The target is 7-carboxy-7-deazaguanine synthase QueE from Pseudonocardiaceae.

Target sequence: MADAFISFQGEGPMIGHRAAFVRISGHRGSDIAAWLECQRVDLLVLTGDEPLRQQQALVELARSVGTSVRLLVETQGTITPAREVAELVDVFVVNVKLAHSGVARTARIVPEAIAALAVTGKAHWKFVARTISDLGEIADLVEEFALRPVWVVPYGTTPAAVLDGQRRLADAVLGRGWNLSTRLHILL

Starting minibinder: MSESIKNKYREAGQEIAEHGSPQDFFEFLSDARFELEAEGEASEEEIDEFLDELFEDFLNQIQNR

Predicted starting complex, target first:
């Protein structure tokens, strides 16, 4: 049994890519490299909790799989990556929570972490939006932190909700110069 | 952390195991941590243990289908 799954990346810049999804856990060994070669996978997505909570384990995993596998880290943008992590990771997908999440701003917006991720030159900023007014909140964050590129994901846990959200947001997202993402894993 | 709150997350996780994908589940875990931390009633250790429980339950369900 593995803490890993093969699937398509469903959102953001690597959408549609066949990837291994791994949750870093204290219960796993470092056998991922052999498994990835066996699965013929060249994209590793670290996710399933906050991977930056376990940066030493992240570094060990990255070194064991080597440079033939691209490494993508999904993070909430609240923890600063150590220098070695920033060097080993190929892409950060930063899922910044907006006010509609119900989480207090001081918990979801950590300026030093956002700035550190932005400086890597490897971050893509992904936001879940429910309404047009959420795009205004995104714009304020983009202006404050000079965030780019931006990906807007419609809120929704059913195919119908995702499709409706995409249709509702598309013109506004396009007009703001941002990228629109579907949620492919929900549509399938 | 109350059993009522725990049962809410357990039920959500079970539904994803039946009808969703592993990527849906990973997204759910990330959201759960944020929500539980924001409530402020559970310690980091309690949250870690509970998320591990949810993950193990998910793995067991998809393996036993």

All structures and binding effects here are computed, not measured, and may be mistaken.

## Trial 1

Q: Is the variant with Gln23→Arg, Ala38→Asp and Ile62→Val predicted to be the better binder?

A: No, it is predicted worse. On binder helix 2, Arg23 gains a salt bridge to target Glu74 but loses glutamine's hydrogen bond to the Gly10 backbone, while Asp38 settles against target Val103. On helix 3, the shorter Val62 lets go of target Phe5, as do binder Phe58 and Leu59. Losing this nonpolar cover may outweigh the new salt bridge.

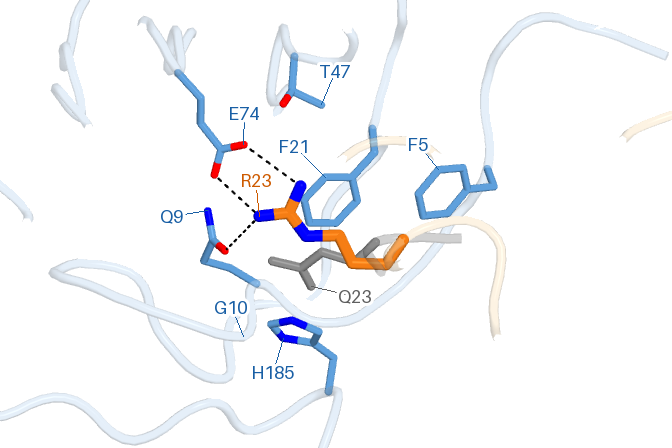
Gln23→Arg near target Gln9, Gly10 and Glu74, with the old side chain gray, the new one orange and target residues blue. Throughout, dashed lines are the polar contacts of just the one model drawn; the text goes by what most predictions agree on, which may be fewer bonds.

## Trial 2

Q: How does Leu59→Phe look for binding?

A: Promising: predicted binding improves. Leucine on helix 3 touches target Phe5, and the larger ring reaches Ala2 as well, plausibly covering more nonpolar surface. Binder Gln23 also shifts its hydrogen bonds from target Gln9 and Gly10 to Ser7 and the Phe8 backbone. This variant becomes the running best.

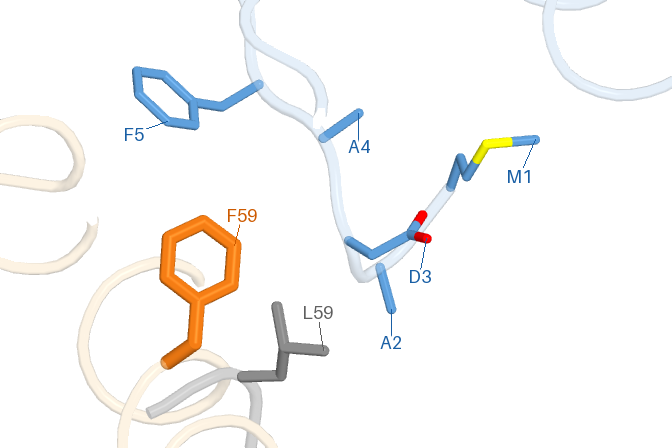
Leu59→Phe beside target Ala2 and Phe5.

## Trial 3

Q: Do Phe26→Glu and Asp52→Leu together help or hurt?

A: They hurt predicted binding badly. Phe26, on helix 2, lies against target Phe5, Phe21, Val22, Arg23, Thr47 and Gly48. Glutamate pairs with Arg23 but gives up Phe21, Val22 and Gly48, while Leu52 forfeits aspartate's salt bridge to that same arginine. Placing a charge in a largely nonpolar pocket is probably costly, though either mutation could contribute. The running best stays.

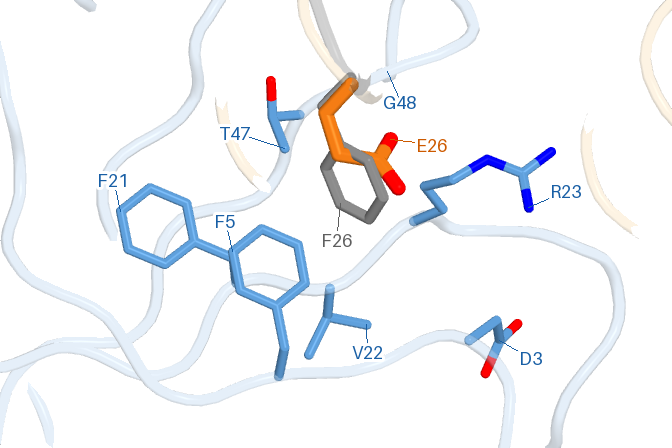
Phe26→Glu among target Phe5, Phe21, Arg23 and Thr47.

## Trial 4

Q: Would Pro22→Ala, Phe34→Asp and Asp48→Glu disrupt binding?

A: Yes, predicted binding is severely disrupted. In the running best, Pro22 rests on target Phe5, Asp48 pairs with target Arg53, and Phe34 lies across target Gln76, Lys97, Val103, Ala107 and Arg108. The variant cannot be placed reliably, so its contacts are unknown. Exchanging a nonpolar ring for a small acid is the most drastic change and a reasonable suspect.

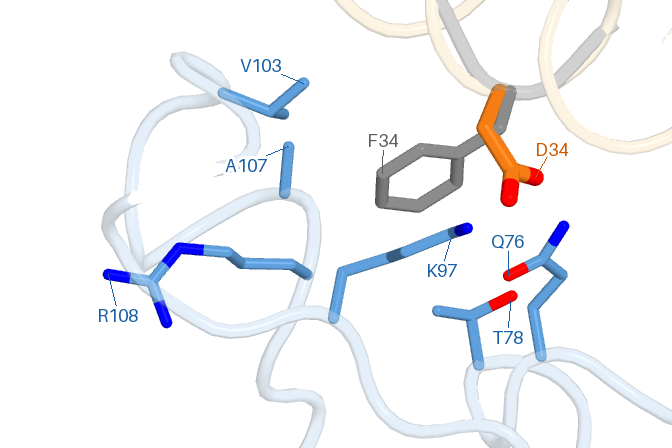
Phe34→Asp, with the variant laid onto the earlier design's pose, near target Gln76, Lys97 and Val103.

## Trial 5

Q: Is the variant with Leu29→Met and Phe55→Met predicted to be the better binder?

A: No, it is predicted comparable. Met29 leans on target Arg23 as leucine does. Met55, on helix 3, keeps the ring's contacts with target Asp3 and Arg23 but drops Ala2. Flexible, nonpolar methionine seems an adequate substitute at these positions. Neither mutation is kept.

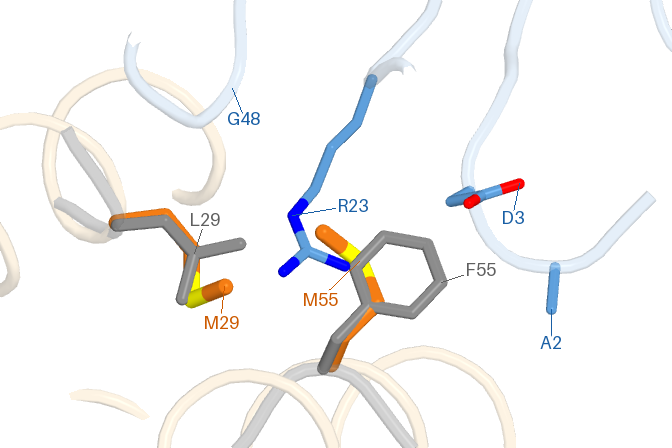
Phe55→Met and Leu29→Met near target Ala2, Asp3 and Arg23.

## Trial 6

Q: How does Phe55→Arg look for binding?

A: Poor; predicted binding deteriorates. Arg55 forms a salt bridge with target Asp3, but it also brings a positive charge close to target Arg23. Repulsion may outweigh the attraction, and binder Gln23 rearranges its hydrogen bonds too. The lost Ala2 contact is a less likely cause, since Met55 also lacks it. Phe55 stays.

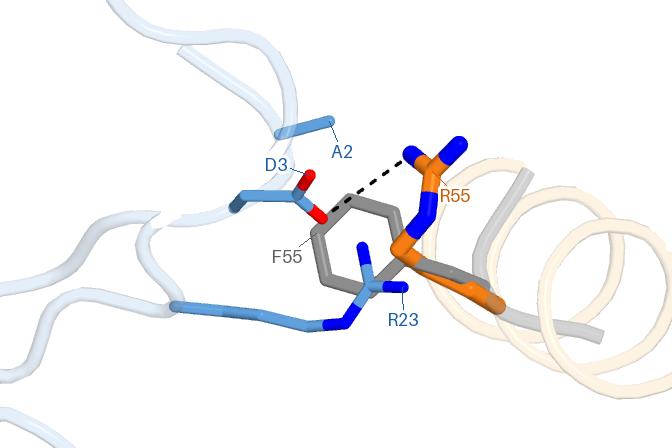
Phe55→Arg beside target Asp3 and Arg23.

## Trial 7

Q: Do Ser21→His, Phe34→Leu and Leu51→Ser help or hurt?

A: Together they help predicted binding. His21, in the loop before helix 2, rests on target His185, which serine only grazes. Leu34 keeps target Gln76, Lys97 and Val103 while releasing Ala107 and Arg108. On helix 3, Ser51 hydrogen-bonds to target Arg23 and Asp49, which leucine scarcely reaches. Binder Asp24 also engages target Arg183 and His185. The credit cannot be divided, and all three mutations enter the running best.

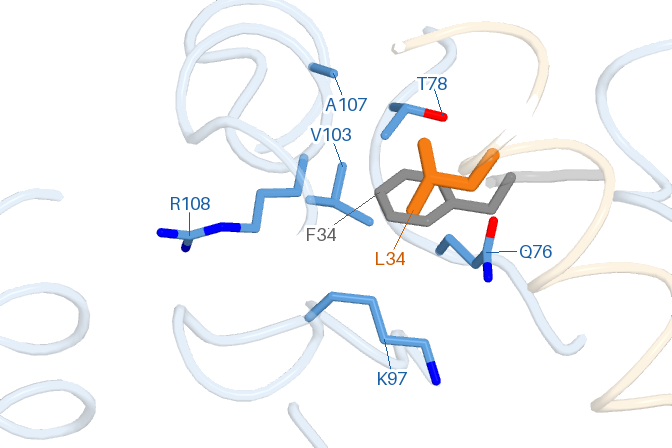
Phe34→Leu near target Gln76, Lys97, Val103 and Arg108.

## Trial 8

Q: Would His21→Arg, Arg33→Asp and Leu34→Tyr disrupt binding?

A: Yes, predicted binding falls sharply. Arg21 leaves target His185 for Leu188, and binder Asp24 loses its links to Arg183 and His185. Asp33 trades a salt bridge with target Asp49 for one with Arg53, but now puts an acid against Asp49. Tyr34 keeps leucine's partners and adds target Arg108. The loosened hold around His185 or the neighboring acids could explain the drop. Nothing is kept.

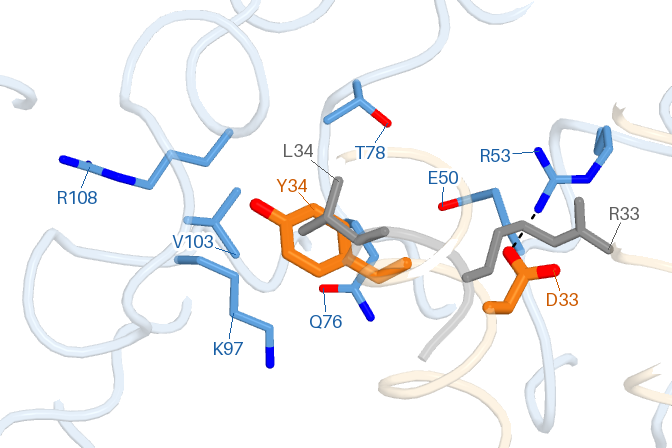
Leu34→Tyr and Arg33→Asp near target Arg53, Gln76, Val103 and Arg108.

## Trial 9

Q: Is the variant with Phe26→Met and Phe55→Ser predicted to be the better binder?

A: Yes, it is predicted better. Met26 keeps target Phe5, Arg23, Thr47 and Gly48 while releasing Phe21 and Val22, and unlike glutamate it leaves the pocket uncharged. Ser55 replaces packing on target Asp3 and Arg23 with a hydrogen bond to Asp3, engaging the acid without arginine's positive charge. Either could be responsible, and both join the running best.

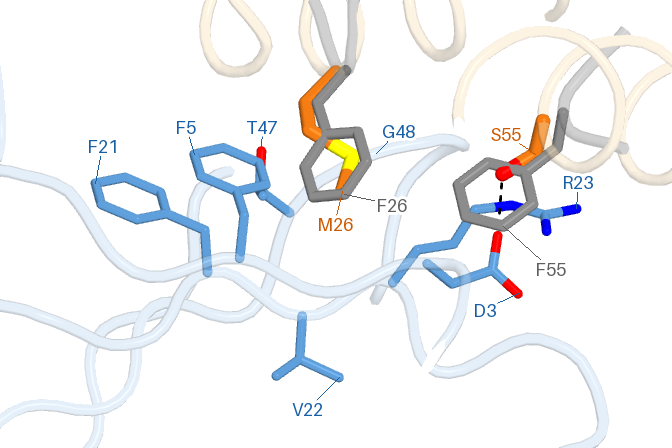
Phe26→Met and Phe55→Ser near target Asp3, Phe5, Arg23 and Thr47.

## Trial 10

Q: How do Asp24→Ser, Asp31→Thr and Glu37→Ser look for binding?

A: Unremarkable, with predicted binding about unchanged. These helix 2 mutations remove salt bridges to target Arg183, Lys97 and Arg53, respectively. However, binder Glu27 switches from Lys97 to Arg183, Thr31 hydrogen-bonds to Lys97, and Ser24 removes a negative charge near target Glu11. These adjustments may offset the losses. The running best is retained.

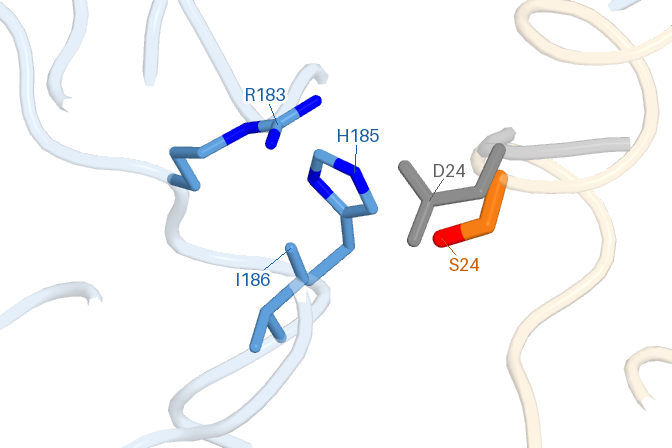
Asp24→Ser near target Arg183, His185 and Ile186.

## Trial 11

Q: Do Pro22→Trp, Gln23→Thr and Leu34→His help or hurt?

A: They hurt predicted binding greatly. Trp22 extends proline's contact with target Phe5 to Phe21 and Thr47. The short Thr23 loses glutamine's hydrogen bonds to target Ser7, Phe8 and Gly10, along with its packing on Phe5 and Phe21. His34 keeps target Val103 and swaps Gln76 for Lys97. Lost reach at 23, crowding at 22 or polarity at 34 could each matter. None is carried forward.

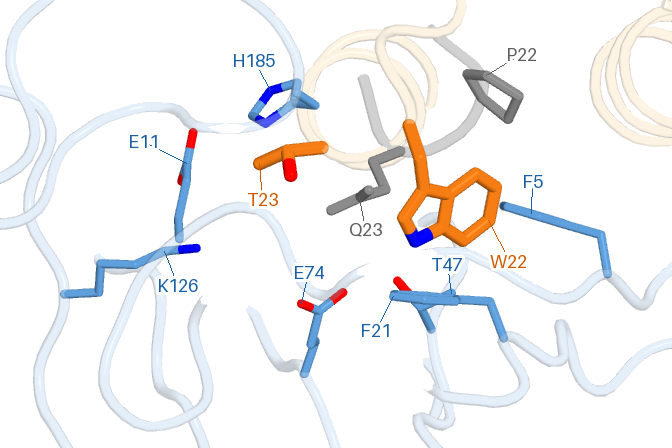
Gln23→Thr and Pro22→Trp near target Phe5, Glu11, Phe21 and His185.

## Trial 12

Q: Would Ser51→Leu disrupt binding?

A: No, predicted binding looks undisturbed. Restoring the original leucine replaces serine's hydrogen bond to target Asp49 with simple packing. That bond therefore seems dispensable here, hinting that the gain in trial 7 owes more to the other mutations. Ser51 stays.

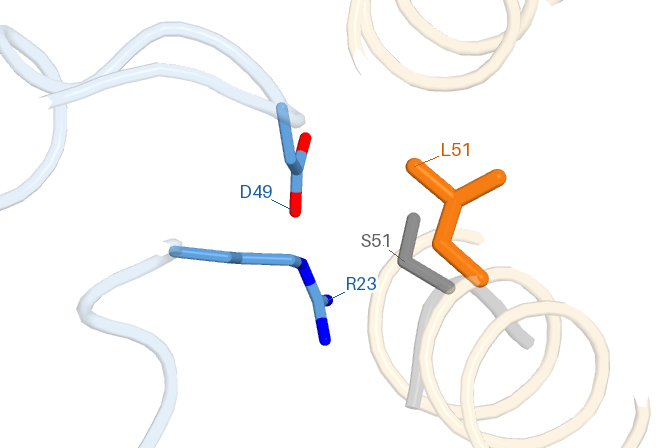
Ser51→Leu beside target Arg23 and Asp49.

## Trial 13

Q: Is the Gln23→Glu variant predicted to be the better binder?

A: No, it is predicted comparable. Glutamate matches glutamine's shape, keeping the packing on target Phe5, Phe21 and His185 and the hydrogen bond to Ser7. It loses the bonds to the Phe8 and Gly10 backbone, so fit and the Ser7 bond may matter more than those do. Gln23 remains.

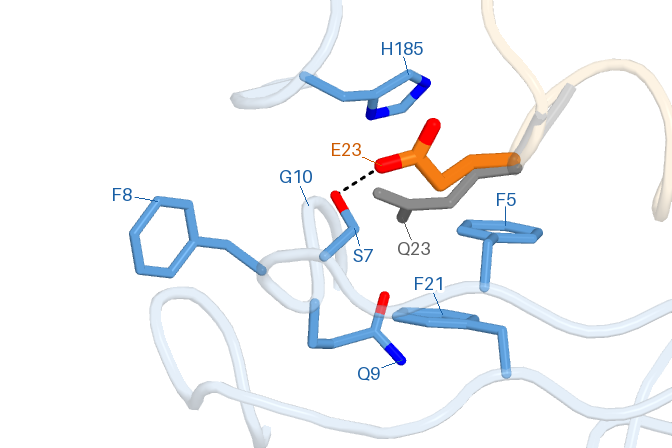
Gln23→Glu among target Phe5, Ser7, Phe21 and His185.

## Trial 14

Q: How do His21→Val, Ser30→Thr and Phe59→His look for binding?

A: Very poor; predicted binding deteriorates steeply. Val21 still touches target His185 but loses the hydrogen bond to its backbone and the contact with Ile186. Thr30 preserves serine's bonds to the target Asp49 and Glu50 backbone. His59 leaves target Asp3 and Phe5 and touches only Ala2. The losses at 21 and 59 look the likelier causes, and the running best stands.

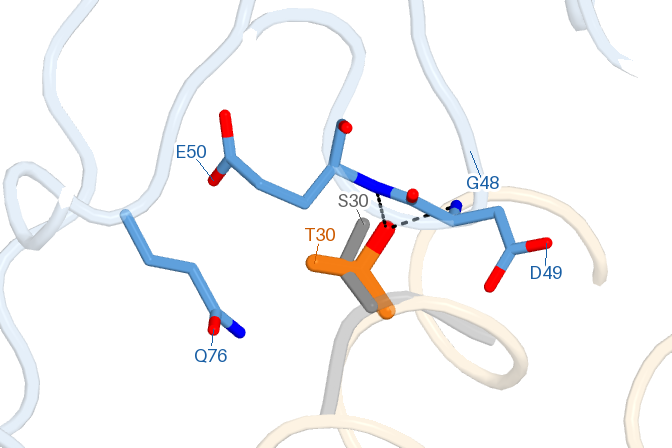
Ser30→Thr beside target Asp49, Glu50 and Gln76.

## Trial 15

Q: Does Ser51→Pro help or hurt?

A: It hurts predicted binding. Proline packs against target Asp49 without serine's hydrogen bond, but so does leucine, at no evident cost. More likely, proline's rigid ring and missing backbone NH distort helix 3, which would fit binder Phe59 slipping off target Phe5. Ser51 is retained.

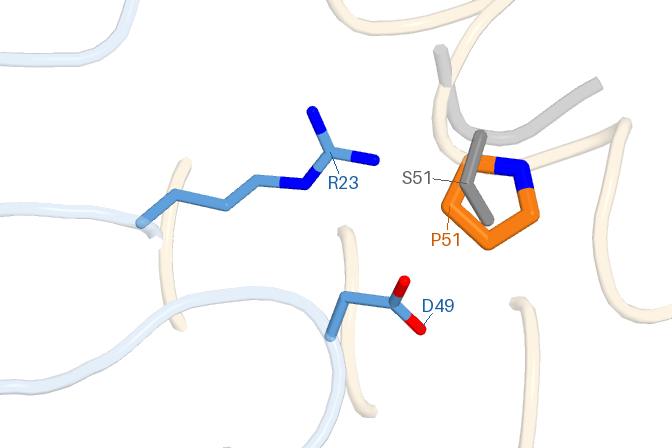
Ser51→Pro beside target Arg23 and Asp49.

## The overall best

The design from trial 9 is the overall best, with a confidently modelled interface and far better predicted binding than the start. It carries Ser21→His, Phe26→Met, Phe34→Leu, Leu51→Ser, Phe55→Ser and Leu59→Phe.

Final minibinder: MSESIKNKYREAGQEIAEHGHPQDFMEFLSDARLELEAEGEASEEEIDEFSDELSEDFFNQIQNR

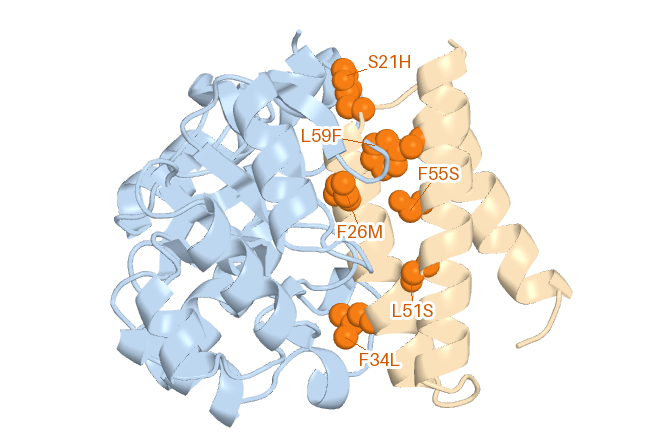
The whole final complex, with the target pale blue, the binder pale orange and side chains that differ from the start as orange spheres.

## What this target wants

The predictions favor nonpolar cover around target Phe5, supplied by binder Pro22, Met26 and especially Phe59, the one improvement shown in isolation. They also favor Leu34 against target Val103, His21 against target His185, and glutamine or glutamate at binder position 23 to reach target Ser7.

Along the polar part of the interface, the best design uses Ser30 against the target backbone, Ser55 against target Asp3, Arg33 against target Asp49, and acids facing target Arg23, Arg53, Lys97 and Arg183. The acids at binder positions 24, 31 and 37 appear replaceable, and position 51 accepts serine or leucine.

The predictions argue directly against arginine at binder position 55 and proline at 51. Less certainly, because these mutations come in combinations, they disfavor an acid at 26, polar side chains at 34 or 59, arginine or threonine at 23, and arginine or valine at 21.